# Reading the interface between a minibinder and a PqqD family protein

The target is a PqqD family protein from Thermoprotei.

Target sequence: MSEEHTADTGAKSRYEEIRALKPLRQGTFLGEEGEKFYVAKSEEEVYELSPLAYYIWLLCDGEHTVEDVANTISSEVNMPLEDIVEPLVEVLESLHGAQLVVY

Starting binder sequence: QNKKFKFRIITLESYGQKAQFKKLFFHLYEEKGGENASEKDMKEIEKRLKETYLMIKKKASSVKHPYEEEFLKALYEMRQ

This is the structural model for those sequences.
């Protein structure tokens, strides 16, 4: 658990690879219940997203770079950008692996 | 009874939000001196984490879908 907050060689390196890309969300928002957000990738697959994952998914409108998204979140939560990029990359890569965003 | 669900609900929560708040906690903890942080410092960290969570939740909820009730009914039926 504690080692994960020091594994910056992967997430920070990945951030540098994707920071200028403009991720575009995929899927259809179905609704919100009990602090969860539901996005259909298909008629058979519905993804349950946390508030942060859904908010990032909303920001992925094809017009924001990953760096733009990071700056937005950094400003909203009053944290230095360098502390936002690792969690952001983890969320984006999860969304991308689920095909809920494309780069 | 709900025996013929065709939808699969797939959770991404375990990889994203928990990792985010762990990172935020350790950042704040180190700012307060790590193991040298006072009890007051630790309470301030907890307050800051709670405020951050609530603000993200508010931002996520600020975009209301006009037919949310109809979608929630569909989701409820999927879970039966």
């Amino acid at each position: 658990m504690s080692e994960e907050h020091t594994a910056d060689t992967g997430a920070k390196s990945r951030y540098e690879e994707i920071r200028a890309l403009k991720p575009l969300r995929q899927g259809t928002f179905l609704g919100e219940e009990g602090e969860k957000f539901y996005v259909a990738k298909s008629e058979e697959e519905v993804y349950e997203l946390s508030p942060l994952a859904y908010y990032i998914w909303l920001l992925c409108d094809g017009e924001h770079t990953v760096e733009d998204v990071a700056n937005t979140i950094s400003s909203e939560v009053n944290m230095p950008l360098e502390d936002i990029v690792e969690p952001l990359v983890e969320v984006l890569e999860s969304l991308h692996g689920a095909q809920l965003v494309v780069y | 009874q709900n025996k013929k669900f065709k939808f699969r609900i797939i959770t991404l929560e375990s990889y994203g939000q928990k990792a985010q708040f762990k990172k935020l906690f350790f950042h704040l903890y180190e700012e307060k001196g790590g193991e040298n942080a006072s009890e007051k410092d630790m309470k301030e960290i907890e307050k800051r984490l709670k405020e951050t969570y609530l603000m993200i939740k508010k931002k996520a909820s600020s975009v209301k879908h006009p037919y949310e009730e109809e979608f929630l009914k569909a989701l409820y039926e999927m879970r039966q």

Every structure and every verdict on binding here is computed rather than measured.

## The binder's strand and neighboring helices

Is the Phe7Asn, Lys23Tyr mutant predicted to bind better or worse than the starting design? The binder's Phe7, in a loop, rests against target Glu44 and Val46. Its Lys23, in helix 1, forms a salt bridge with target Glu86 and touches Pro87.

Prediction: Worse. The mutant cannot be placed reliably on the target. Losing either the ring or the charge could be responsible.

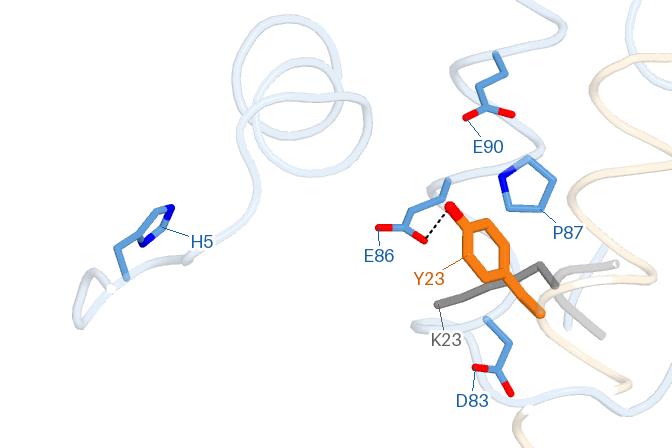
Lys23Tyr near target Asp83, Glu86, Pro87 and Glu90, with the old side chain gray, the new one orange and target residues blue. Dashes in these pictures mark polar contacts in a single prediction; only those that persist from model to model count as bonds in the text.

Do Ala60Phe and Ser61Leu compromise predicted binding? In binder helix 2, Ala60 sits against target Phe37 and Tyr54, while Ser61 hydrogen-bonds to target Glu32.

Prediction: Yes, binding is compromised. No dependable pose emerges, but phenylalanine may be too bulky here, and leucine has no hydroxyl to offer the glutamate.

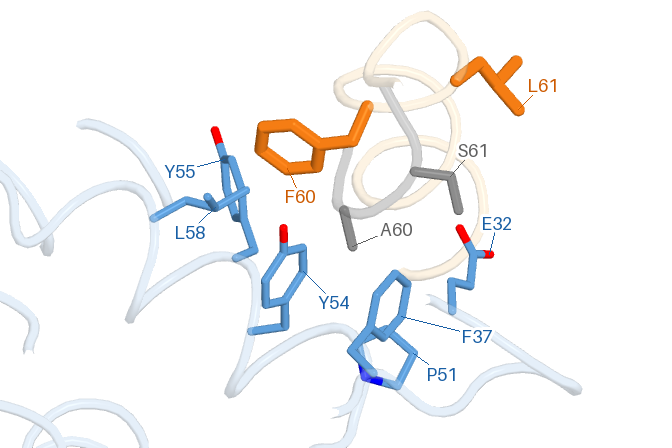
Ala60Phe and Ser61Leu laid onto the earlier design's pose, beside target Glu32, Phe37, Pro51 and Tyr54.

Does Phe26His hurt or help? The binder's Phe26, in helix 1, has no lasting contact with the target.

Prediction: Neither. Histidine finds no partner either, which suggests that this position contributes little to the interface.

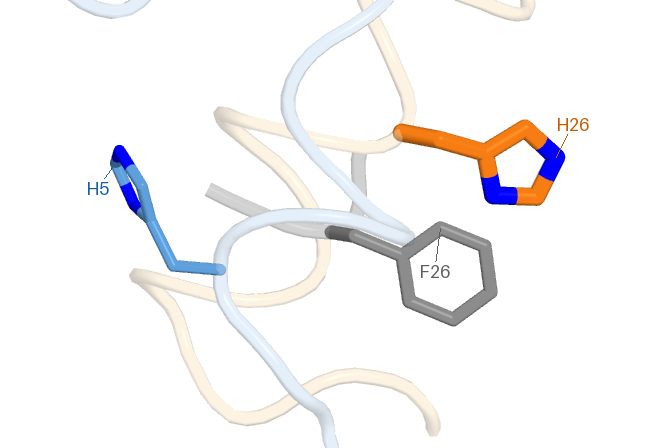
Phe26His, shown with target His5.

What are Thr11Tyr and His27Thr expected to do to binding? Thr11, on the binder's strand, hydrogen-bonds to target Glu48. His27, in binder helix 1, lies against target Met79 and Pro80 and hydrogen-bonds to Asp83.

Prediction: They weaken it. The pose is too uncertain to show why. Tyrosine might crowd the strand, or the β-branched threonine might suit the helix poorly.

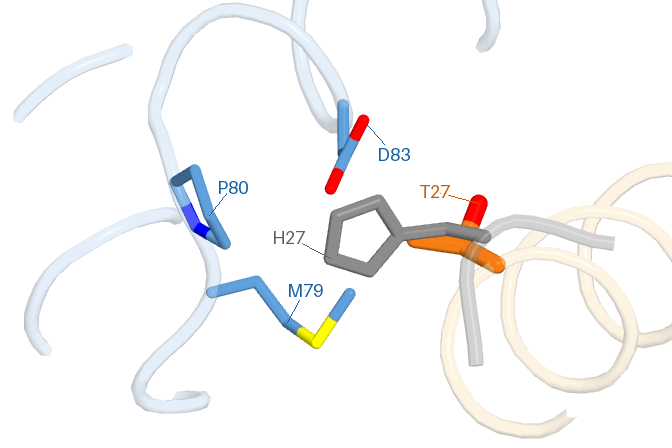
His27Thr beside target Met79, Pro80 and Asp83.

Is the His27Val, Leu72Asn mutant expected to bind better or worse than the current lead? It replaces the same histidine, along with a leucine in binder helix 3 that only grazes target Glu32 and Glu33.

Prediction: Worse. Again the placement is unreliable. Neither valine nor asparagine favors a helix, so either could contribute.

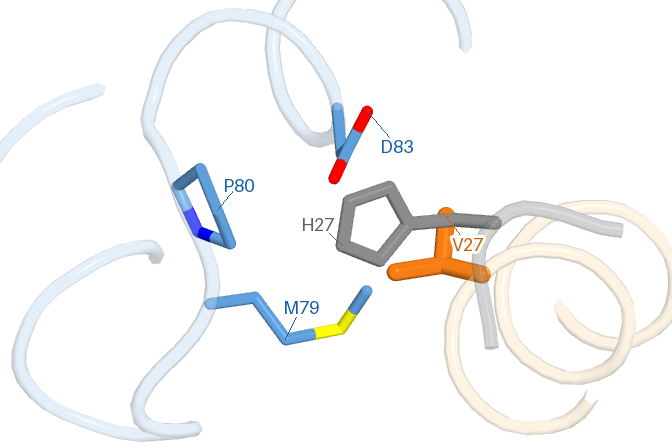
His27Val beside target Met79, Pro80 and Asp83.

Do Arg8Lys and His27Ser compromise computed binding? Besides that histidine, this mutant changes binder Arg8, whose backbone hydrogen-bonds to target Glu44 and Val46.

Prediction: No, binding is intact. Lysine keeps the backbone bonds and leans on target Glu45, while serine scarcely reaches target Met79 and Asp83. The histidine therefore seems dispensable, at least in this pairing. The starting design remains the current lead.

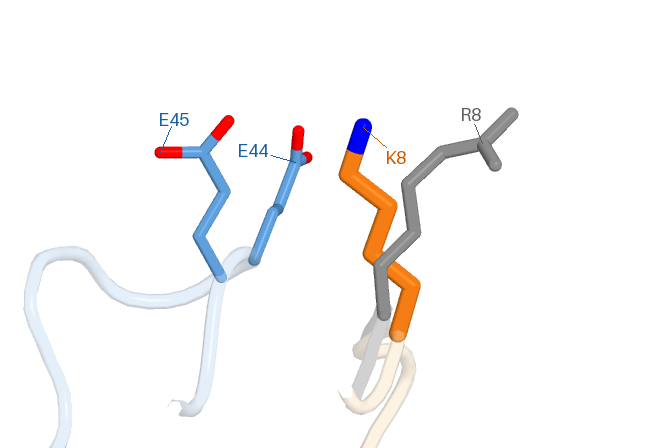
Arg8Lys beside target Glu44 and Glu45.

## The loop before helix 3 and the face of helix 1

Does His65Ser hurt or help? The binder's His65, in the loop before helix 3, rests on target Phe29.

Prediction: It helps greatly, and this mutant becomes the current lead. Serine nestles against target Phe29 and Leu30 and hydrogen-bonds to their backbone. Binder Tyr67 now meets target Leu30, and binder Ala19 meets target Pro87. A smaller polar residue probably lets the loop approach the target's strand more closely.

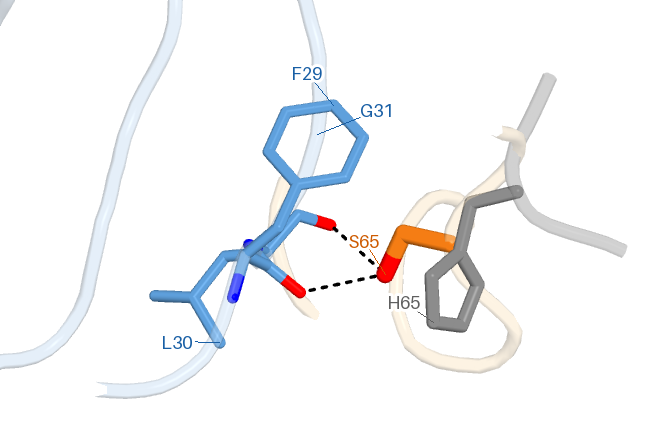
His65Ser beside target Phe29, Leu30 and Gly31.

What do Gln20Phe and His27Arg do to predicted binding? In binder helix 1, Gln20 touches target Leu52 and Pro87, while His27 has no stable partner in the current lead.

Prediction: They strengthen it, and both are carried forward. Phenylalanine keeps glutamine's contacts and adds target Ile73, Val77, Met79 and Ile84, a hydrophobic patch well suited to a ring. Arginine lies against target Pro80 and forms salt bridges with Glu82 and Asp83. Either substitution, or both, could explain the gain.

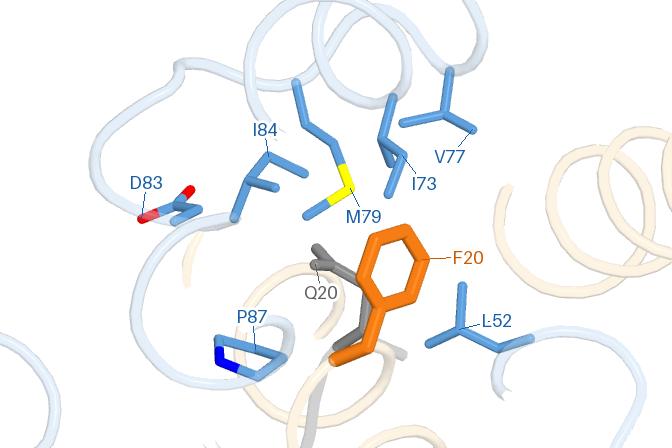
Gln20Phe among target Leu52, Ile73, Val77, Met79, Ile84 and Pro87.

## Helix 3 and the target's hydrophobic patches

Is the Tyr15Glu, Glu68Ser mutant predicted to bind better or worse than the current lead? Binder Tyr15, in a loop, makes no consistent contact. Glu68, in binder helix 3, shares a backbone hydrogen bond with target Leu30 and touches Gly31.

Prediction: Far worse. Ser68 loses both contacts, and the new Glu15 brushes target Glu90. Serine may loosen the helix, and the two glutamates may repel, but the effects cannot be separated.

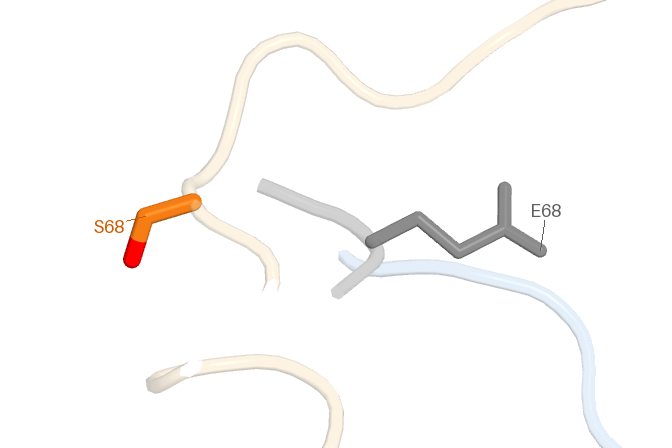
Glu68Ser, with the old binder laid onto the new pose and no target residue near enough to draw.

Are Phe20Leu and Glu68Asp expected to compromise binding? Binder Phe20 covers the hydrophobic patch, and binder Glu68 holds target Leu30 and Gly31.

Prediction: Yes, binding is compromised. Leucine retains target Leu52, Met79 and Pro87 but misses Ile73, Val77 and Ile84, apparently underfilling the patch. Aspartate, like serine a weaker helix former than glutamate, also loses its hold. Both may matter.

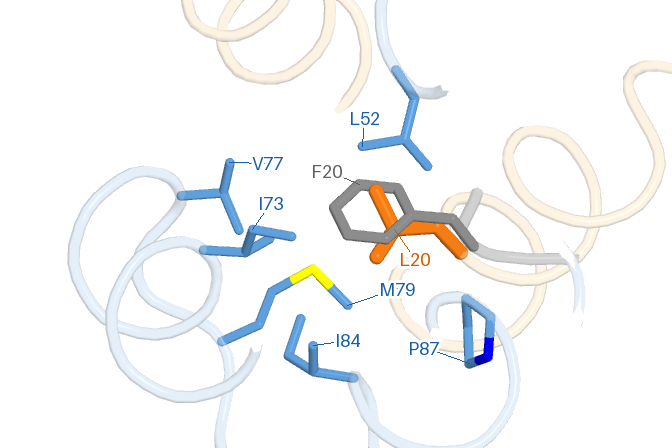
Phe20Leu among target Leu52, Ile73, Val77, Met79, Ile84 and Pro87.

Do Ala60Ile and Phe71Thr hurt or help? In the current lead, Ala60 touches target Phe37 and Pro51. Phe71, in binder helix 3, presses on target Leu30, Tyr38 and Val46.

Prediction: They hurt badly. Isoleucine adds target Tyr54 and Tyr55, but threonine loses the ring's partners and merely skims target Phe29. Binder Ile9 and Ser61 lose contacts too. The missing ring is a plausible cause, though extra bulk at position 60 may also shift the binder.

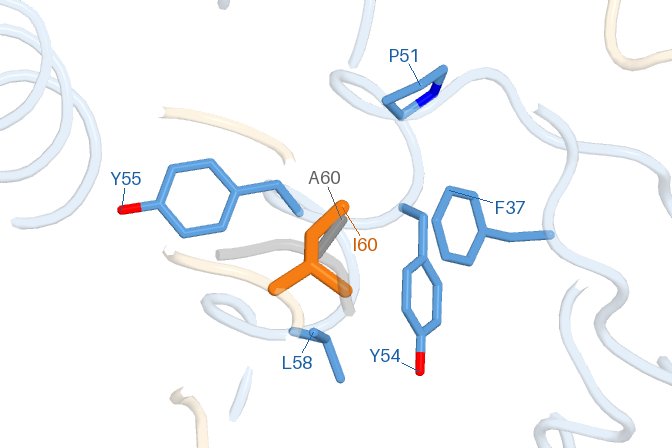
Ala60Ile beside target Phe37, Pro51, Tyr54 and Tyr55.

What do Phe20Tyr and Arg79Lys do to computed binding? Binder Phe20 occupies the hydrophobic patch. Arg79, near the end of binder helix 3, forms a salt bridge with target Glu33 and a hydrogen bond with Tyr38.

Prediction: They weaken it. Tyrosine keeps most of the patch but loses target Ile73, and lysine hardly reaches arginine's partners. A hydroxyl may be costly to bury, and lysine may lack the reach and hydrogen-bonding geometry of arginine.

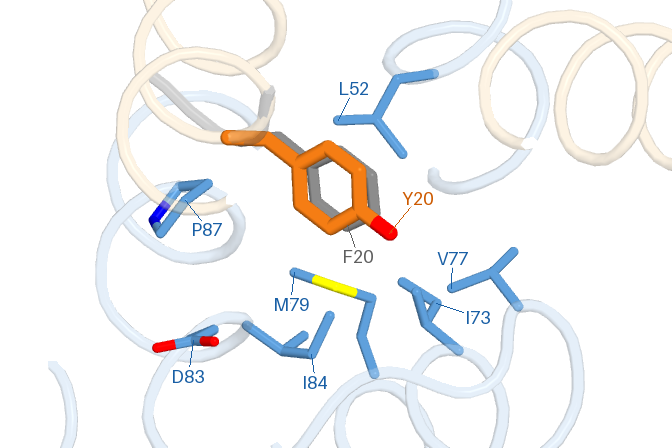
Phe20Tyr among target Leu52, Ile73, Val77, Met79, Ile84 and Pro87.

Is the Phe71Pro, Arg79Asp mutant expected to bind better or worse than the current lead? Both original binder residues touch target Tyr38, with the ring also on target Leu30 and Val46, and the arginine on Glu33.

Prediction: Far worse. Proline touches target Leu30, Gly31, Glu33 and Tyr38, while aspartate only grazes target Glu43. Binder Ser65 loses its hydrogen bond to target Phe29. Proline probably distorts helix 3, and aspartate cannot replace a salt bridge to a glutamate.

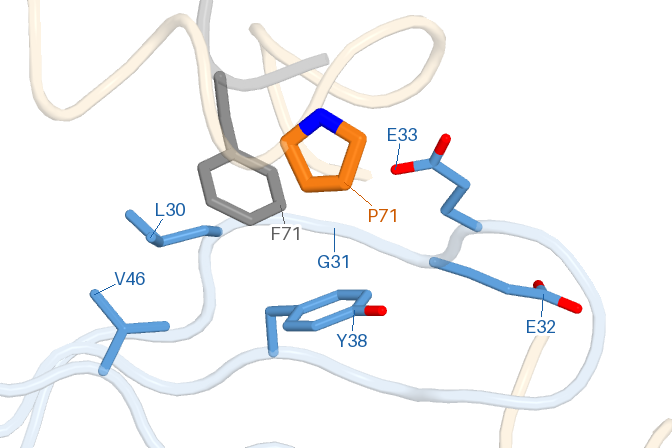
Phe71Pro beside target Leu30, Gly31, Glu33, Tyr38 and Val46.

## The helix flanks and the paired strands

Do Met55Lys and Tyr76Arg compromise predicted binding? Met55, in binder helix 2, touches target Val77, while Tyr76, in binder helix 3, has no regular partner.

Prediction: No, binding is intact. Lysine gives up the valine and just brushes target Glu76, while arginine gains a salt bridge with target Glu33. The effects may cancel, or both may be small.

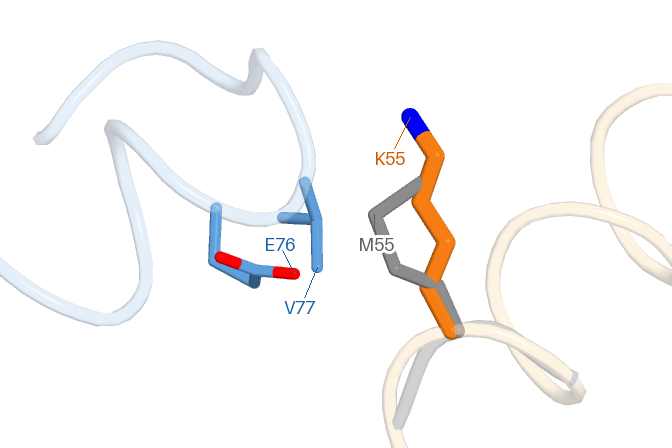
Met55Lys beside target Glu76 and Val77.

Do Ile10Leu and Glu68Leu hurt or help? Ile10, on the binder's strand, rests on target Glu45 and Tyr47 and shares backbone hydrogen bonds with Val46 and Glu48. Binder Glu68 contacts target Leu30 and Gly31.

Prediction: Neither. Both leucines preserve these contacts, although a few others lapse, including binder Thr11's bond to target Glu48. Given the serine and aspartate mutants, position 68 seems to need a helix-favoring residue more than a charge.

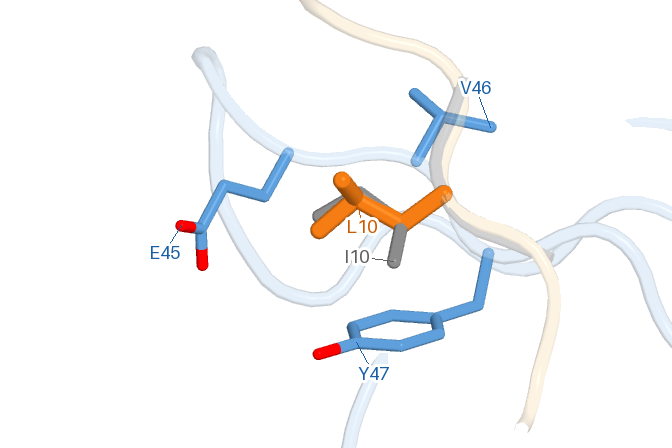
Ile10Leu beside target Glu45, Val46 and Tyr47.

What is Ser14Asp expected to do to binding? Ser14, in a binder loop, lightly brushes target Glu90, Val91 and Ser94.

Prediction: Nothing notable; binding holds steady. Aspartate grazes target Ser50, which gains a hydrogen bond from binder Gln17. Position 14 is probably too peripheral for this exchange to matter.

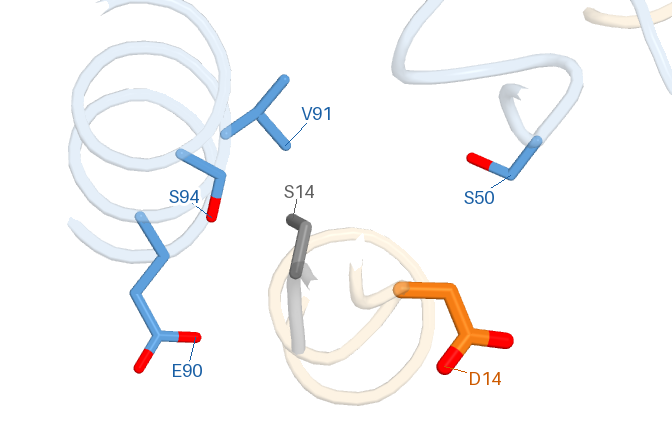
Ser14Asp with target Ser50, Glu90, Val91 and Ser94.

Is the Ile9Leu mutant predicted to bind better or worse than the current lead? Ile9, on the binder's strand, lies against target Tyr38, Val46 and Glu48.

Prediction: Neither; about the same. Leucine keeps target Tyr38 and Val46, while Glu48 pairs with binder Arg79 instead. A similarly sized hydrophobic residue appears sufficient.

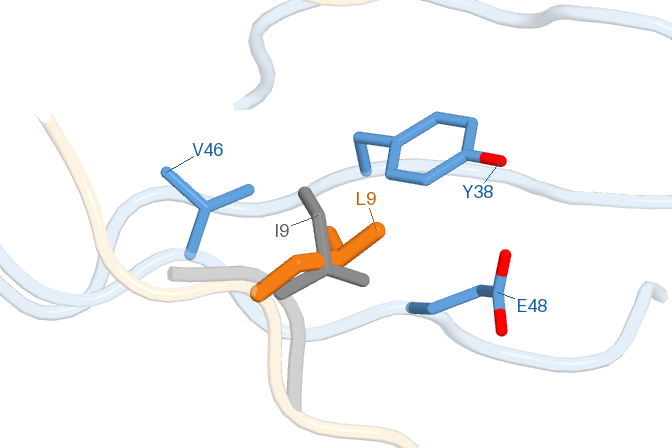
Ile9Leu beside target Tyr38, Val46 and Glu48.

Does Lys59Glu compromise computed binding? Lys59, in binder helix 2, touches target Tyr55 and forms a salt bridge with Glu76.

Prediction: No, binding is intact. Glutamate touches both target residues, despite bringing like charges together. Perhaps water screens this pair, so the original salt bridge adds little.

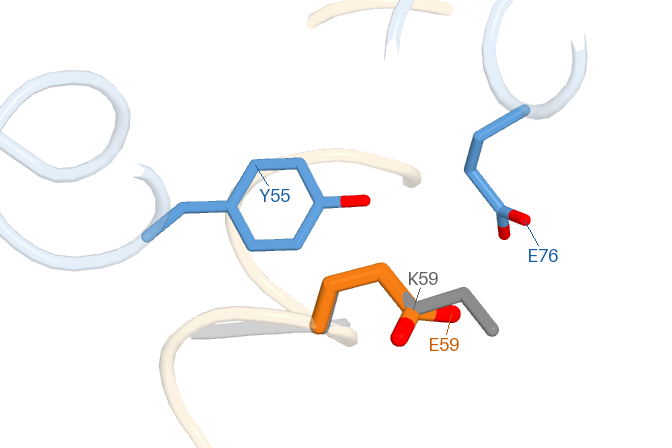
Lys59Glu beside target Tyr55 and Glu76.

## The whole interface

The best design in the series carries His65Ser, Gln20Phe and His27Arg, and is predicted to bind far better than the start.

Its sequence: QNKKFKFRIITLESYGQKAFFKKLFFRLYEEKGGENASEKDMKEIEKRLKETYLMIKKKASSVKSPYEEEFLKALYEMRQ

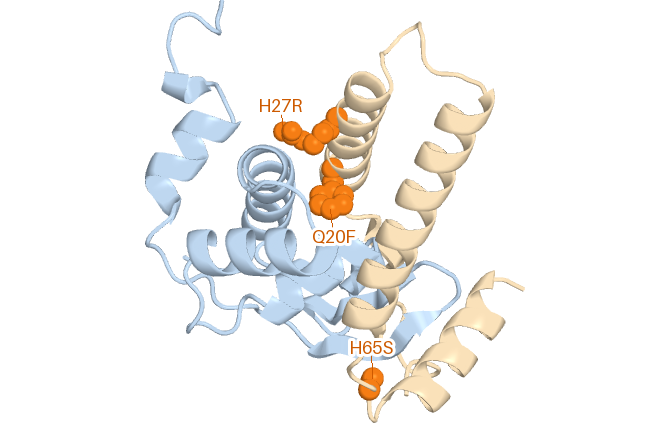
The final complex, with the target pale blue, the binder pale orange and the side chains that differ from the start as orange spheres.

What does this target want from a binder? The predictions favor serine at binder position 65, close against the backbone of target Phe29 and Leu30, the only gain traced to a single substitution. They also favor phenylalanine at 20 in the hydrophobic patch, together with arginine at 27 facing target Glu82 and Asp83.

The binder's strand pairs with the target's backbone from Glu44 to Glu48, accepting isoleucine or leucine at positions 9 and 10. Paired substitutions suggest, less directly, keeping a small residue at binder position 60, a helix former at 68, phenylalanine at 71 and arginine at 79. Positions 14, 26 and 59 tolerate the changes tried.

The predictions argue against shrinking or hydroxylating the binder's ring at 20, and against proline or short polar residues along the contact face of helix 3.